Designing a minibinder against a Roseomonas DUF6876 protein

How can a small helical protein grip a surface that is partly oily and partly charged? The site on this target, a DUF6876 domain-containing protein from Roseomonas, sets aromatic and aliphatic side chains beside acidic ones and exposed backbone. A binder must cover the nonpolar parts while leaving the polar groups with partners or access to water.

The target sequence is: MEWLGVGLQVAFAERLRQDLAGYRDAEPAGRHHHAGVTLQLTEGVMHLANEAGCFWLLDQVCAAQDDPAVRRLTVQIWTLGVSRDRSAALACGDGRGRVLHDRAIAWTDFPLTAVALRVEAGLVALRSER

The starting binder, 82 residues long, is: SAAEPMYASILHILDFAKEYYKNQIRKGEFKTWEEVEAEVRMVFSNALKKPGLTEENKEIIREREKETLAELKAEFERVAGQ

All structures and changes in binding here come from computation, not experiment. The binder's first helix runs along the site, from P5 against target F55 to Y20 against target G7, L8 and A11. Its second helix and the following loop meet target W3. Each candidate mutates the working design, the best binder so far, and is compared with it.

What does A47K/K50Q do to the starting binder? It is predicted to weaken binding. Binder K47 takes over the salt bridge to target D109 from K50 and touches target L4, but neither mutated position still packs against target W3. Moving the charge may cost too much cover on that ring.

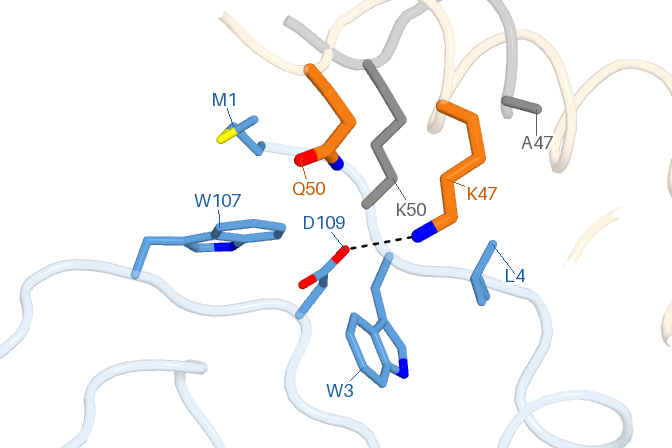
A47K/K50Q is shown near target W3, L4 and D109, with old side chains gray, new ones orange and target residues blue. Dashes in these pictures mark polar contacts in a single prediction; only those that persist from model to model count as bonds in the text.

How does S9N/N46W fare? The pair is computed to be unfavorable. Binder N9 hydrogen-bonds to the backbone of target N50 as well as E51. Binder W46 reaches target L4 and D109 but gives up the hydrogen bond to target W3's backbone. Either mutation could be responsible.

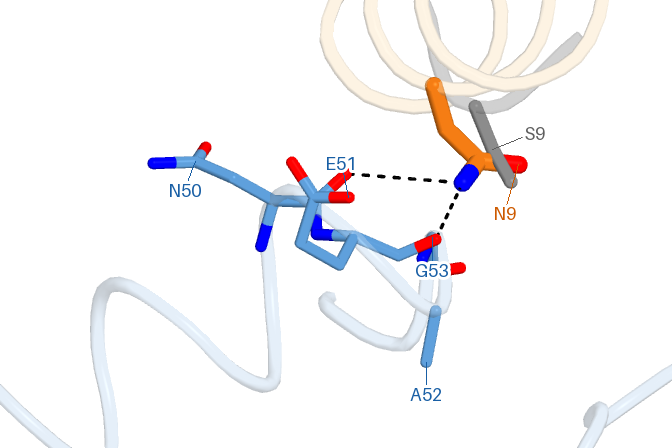
S9N is shown with target N50, E51, A52 and G53.

What about K50L alone, in the binder's loop? This candidate is predicted to bind worse. Leucine still rests on target W3 but cannot form a salt bridge with target D109, a plausible cost here.

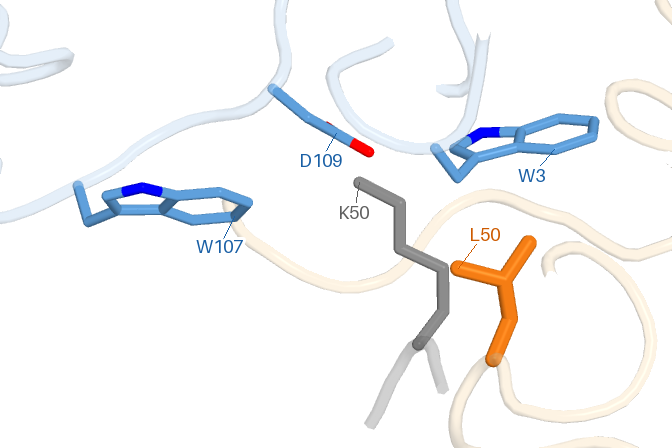
K50L appears beside target W3, W107 and D109.

Does P5R, early in the first helix, matter? It is predicted to leave binding about the same, and is not kept. Arginine lies against target F55 as proline did. Elsewhere, binder V43 gains contact with target W3, while binder H12 loses target N50 and E51.

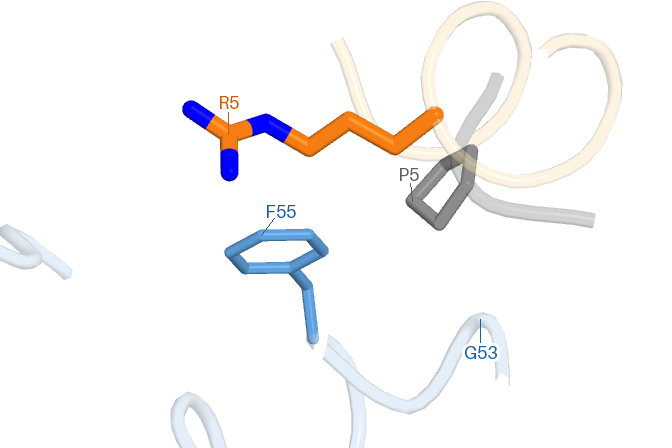
P5R is drawn with target G53 and F55.

What follows from P5I/I13N? Binding is predicted to weaken sharply, and no reliable bound arrangement emerges. Binder I13 normally nestles among target M1, W3, L4 and F12. A polar amide would suit that oily cluster poorly, though P5I may contribute.

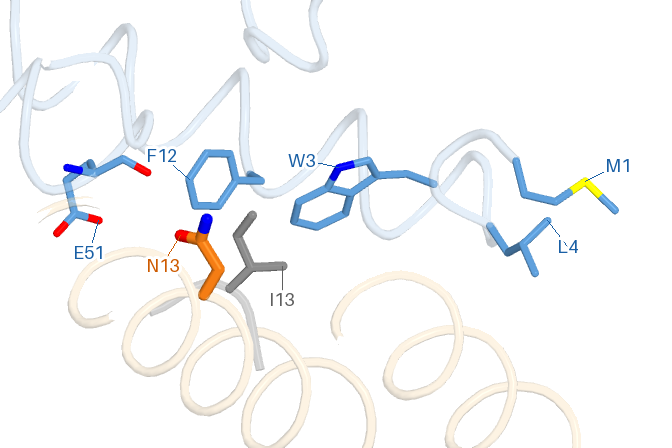
I13N is shown among target M1, W3, L4 and F12.

How does P5L/F16W compare? It is predicted to be harmful. Binder L5 has no steady hold on target F55. Binder W16 keeps target L8, A11 and F12 but loses R15, and binder I13 slips off target F12. The larger ring may crowd its neighbors, but it is not tested alone.

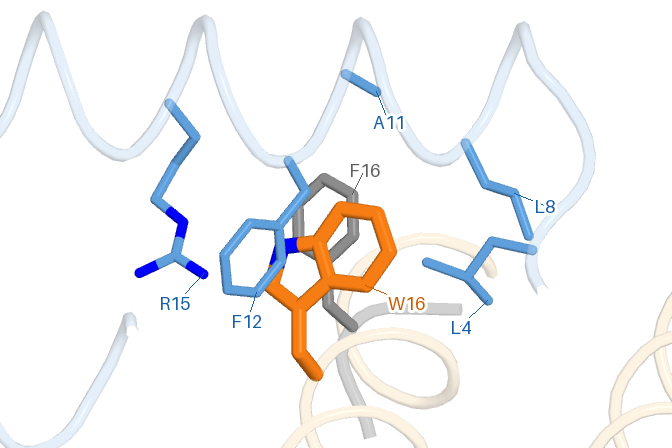
F16W is shown with target L8, A11, F12 and R15.

What happens with I13V/F16Q/A47Y? The candidate is predicted to bind far worse, and cannot be placed on the target with confidence. It shrinks one central nonpolar side chain, makes another polar and adds bulk beside target W3. Any of these could disrupt the fit.

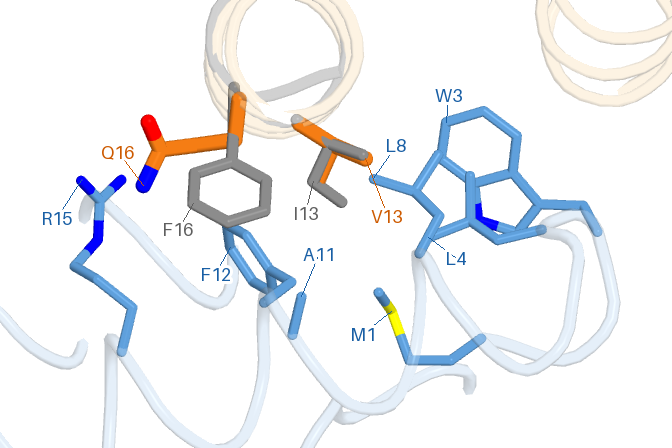
I13V/F16Q is laid onto the earlier design's pose, near target W3, L4, L8 and F12.

And S9Y/F16Y/K50A? Together they are computed to be unfavorable. Binder Y9 exchanges a hydrogen bond to target E51's backbone for packing on target M1, A52 and G53. Binder Y16 bonds to the backbone of target A11 and F12, while binder A50 lets go of target W3 and D109. The losses apparently outweigh the gains.

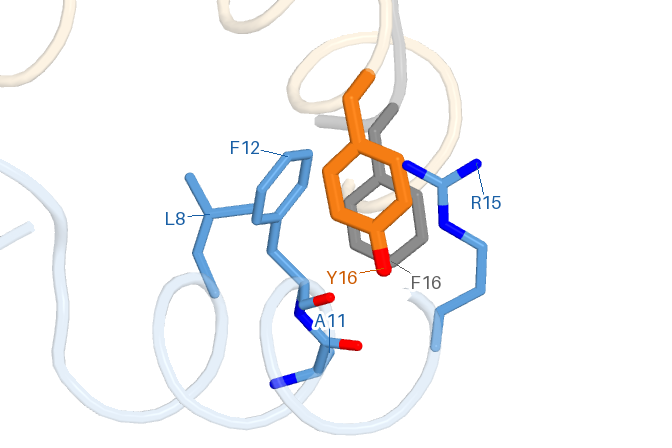
F16Y is drawn against target L8, A11, F12 and R15.

What is the effect of Y21A/K50I? A large loss of binding is predicted, with no trustworthy model of the complex. Binder Y21 only grazes target L8, so it may matter more for the binder's own fold. Isoleucine also removes the charge facing target D109. The two effects cannot be separated.

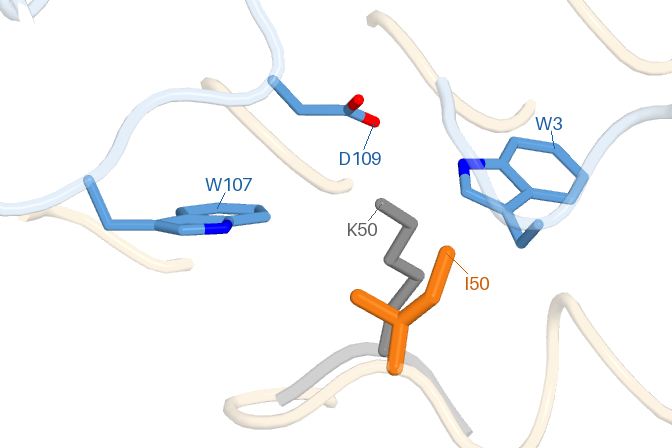
K50I is shown near target W3, W107 and D109.

Where does P5R/S9R/K50L lead? It is predicted to strengthen binding and becomes the working design. Binder R5 rests on target F55, and binder L50 on target W3. Binder R9 hydrogen-bonds to the backbone of target E51 and A52 and packs against A52 and G53. Since P5R alone is predicted to be neutral and K50L harmful, S9R is a likely source of the gain, though the mutations may depend on one another.

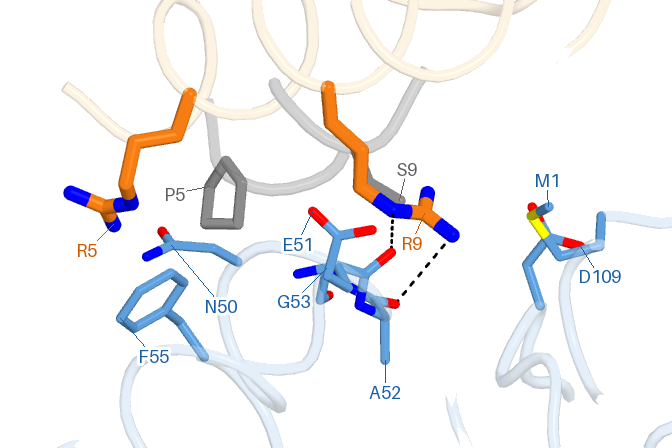
S9R and P5R are shown with target E51, A52, G53 and F55.

What does F16Y do by itself in this new background? It is predicted to weaken binding. Tyrosine keeps the packing on target L8, A11, F12 and R15 and adds a hydrogen bond to A11's backbone. That bond may not repay the cost of taking a hydroxyl out of water.

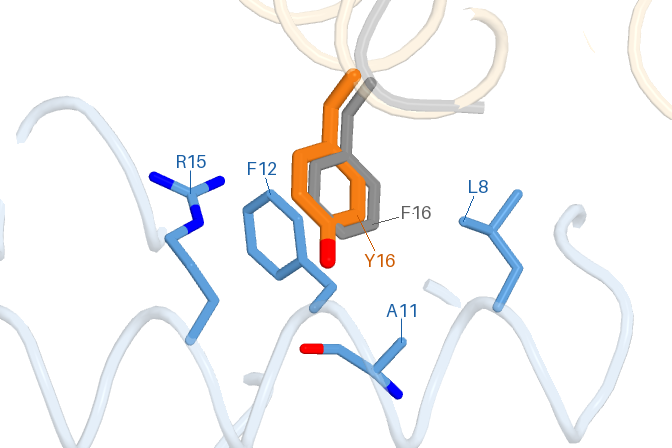
F16Y appears with target L8, A11, F12 and R15.

How does binding respond to H12R? The mutation is predicted to be helpful and is carried forward. Histidine packs on target E51 and hydrogen-bonds to it. Arginine forms a salt bridge with E51 and also bonds to target N50's backbone. Its reach and dependable positive charge probably suit this acidic edge.

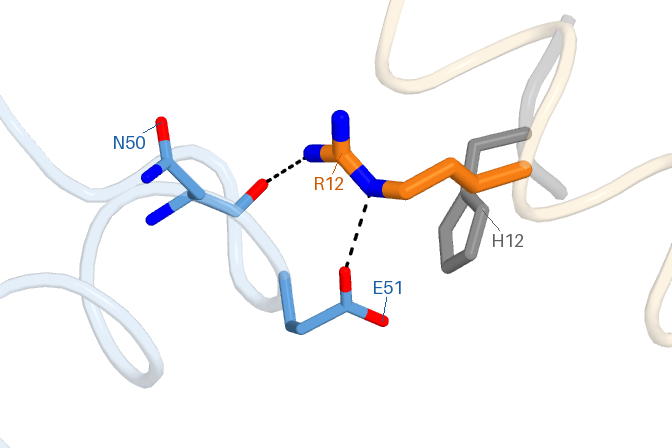
H12R is shown beside target N50 and E51.

What comes of R9I/N46I? The pair is predicted to be very harmful, leaving the binder's position uncertain. Binder R9 bonds to the backbone of target E51 and A52, and binder N46 to that of target W3. Isoleucine's side chain can make none of these bonds, which may explain the result.

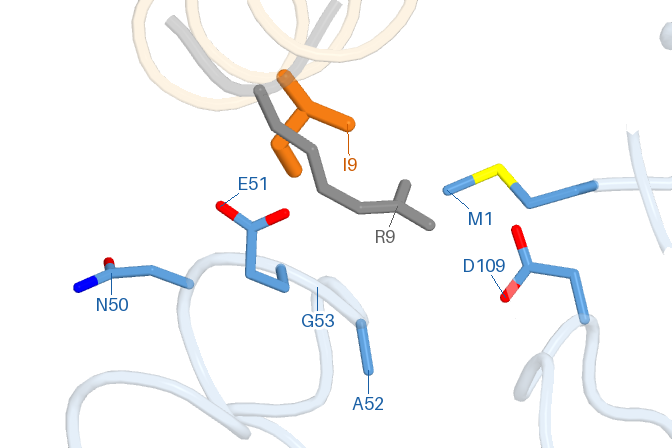
R9I is drawn near target N50, E51, A52 and G53.

What about M6E/M42E, one mutation in each of the first two helices? This candidate is predicted to bind better and becomes the working design. Neither position steadily touches the target before or after, so contacts do not explain the gain. Glutamate might simply suit the binder's surface better than methionine.

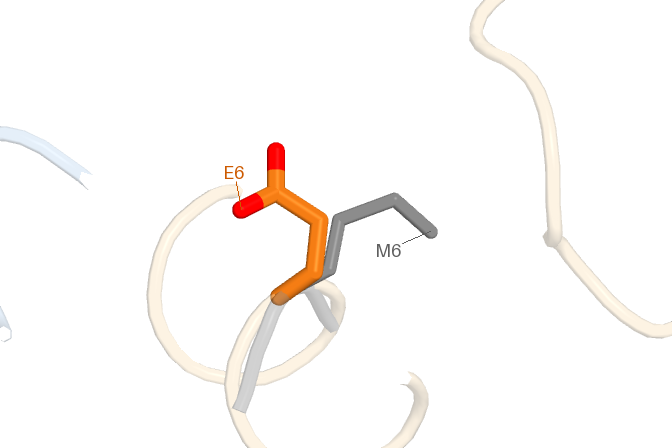
M6E is shown, with no target residue close enough to draw.

What does R9Y do alone? It is computed to be strongly unfavorable. Tyrosine packs on target E51, A52 and G53 but loses the hydrogen bond to E51's backbone, and binder I13 loses target F12. Packing seems a poor substitute for arginine's hydrogen bonding and charge.

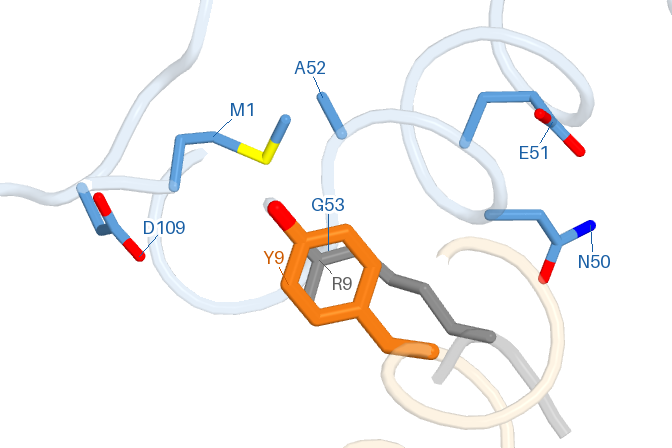
R9Y is shown with target E51, A52 and G53.

How does R5N/A17I turn out? Weaker binding is predicted. Binder N5 no longer holds target F55. Binder I17 touches target L8 as alanine did, but binder F16 loses L8 and binder Y20 loses target G7. The extra bulk may push the helix away, although R5N could share the blame.

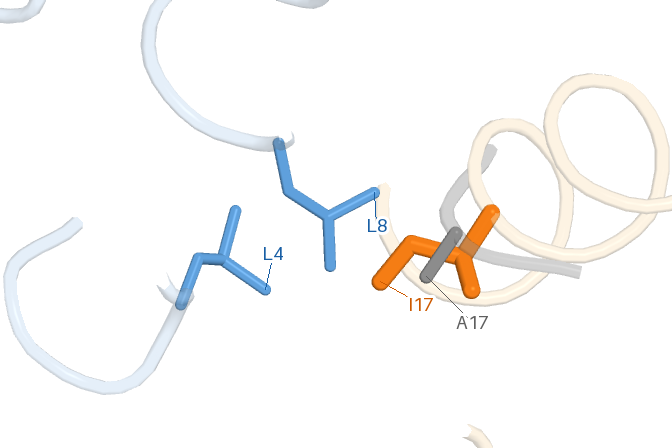
A17I appears beside target L4 and L8.

The best design overall carries P5R/M6E/S9R/H12R/M42E/K50L. It is predicted to bind far better than the starting binder, with a confidently modelled interface.

Its sequence is: SAAEREYARILRILDFAKEYYKNQIRKGEFKTWEEVEAEVREVFSNALKLPGLTEENKEIIREREKETLAELKAEFERVAGQ

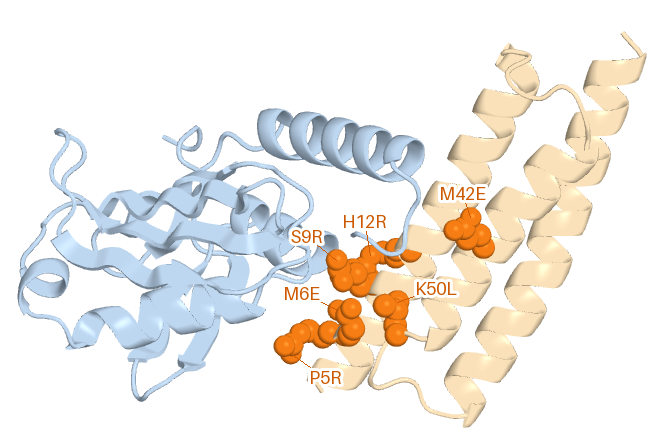
The final complex shows the target in pale blue and the binder in pale orange, with side chains that differ from the start as orange spheres.

What, then, does this target want? The predictions favor a nonpolar center, with binder I13 among target M1, W3, L4 and F12, and binder F16 against target L8, A11, F12 and R15. Binder A17, Y20 and Y21 complete the cover of target L8. Binder L14, A47 and L50 surround target W3, while binder N46 bonds to its backbone. At the polar edge, the predictions favor arginine at binder positions 9 and 12, engaging target E51 and the nearby backbone. Proline or arginine serves against target F55, and the glutamates at binder positions 6 and 42 are favored as a pair.

The clearest things to avoid are tyrosine at binder position 9 or 16, and removing the binder's K50 charge with no other change. On weaker evidence from combined mutations, the predictions also disfavor a polar residue at binder position 13, extra bulk at 16, 17 or 47, and loss of Y21 or N46.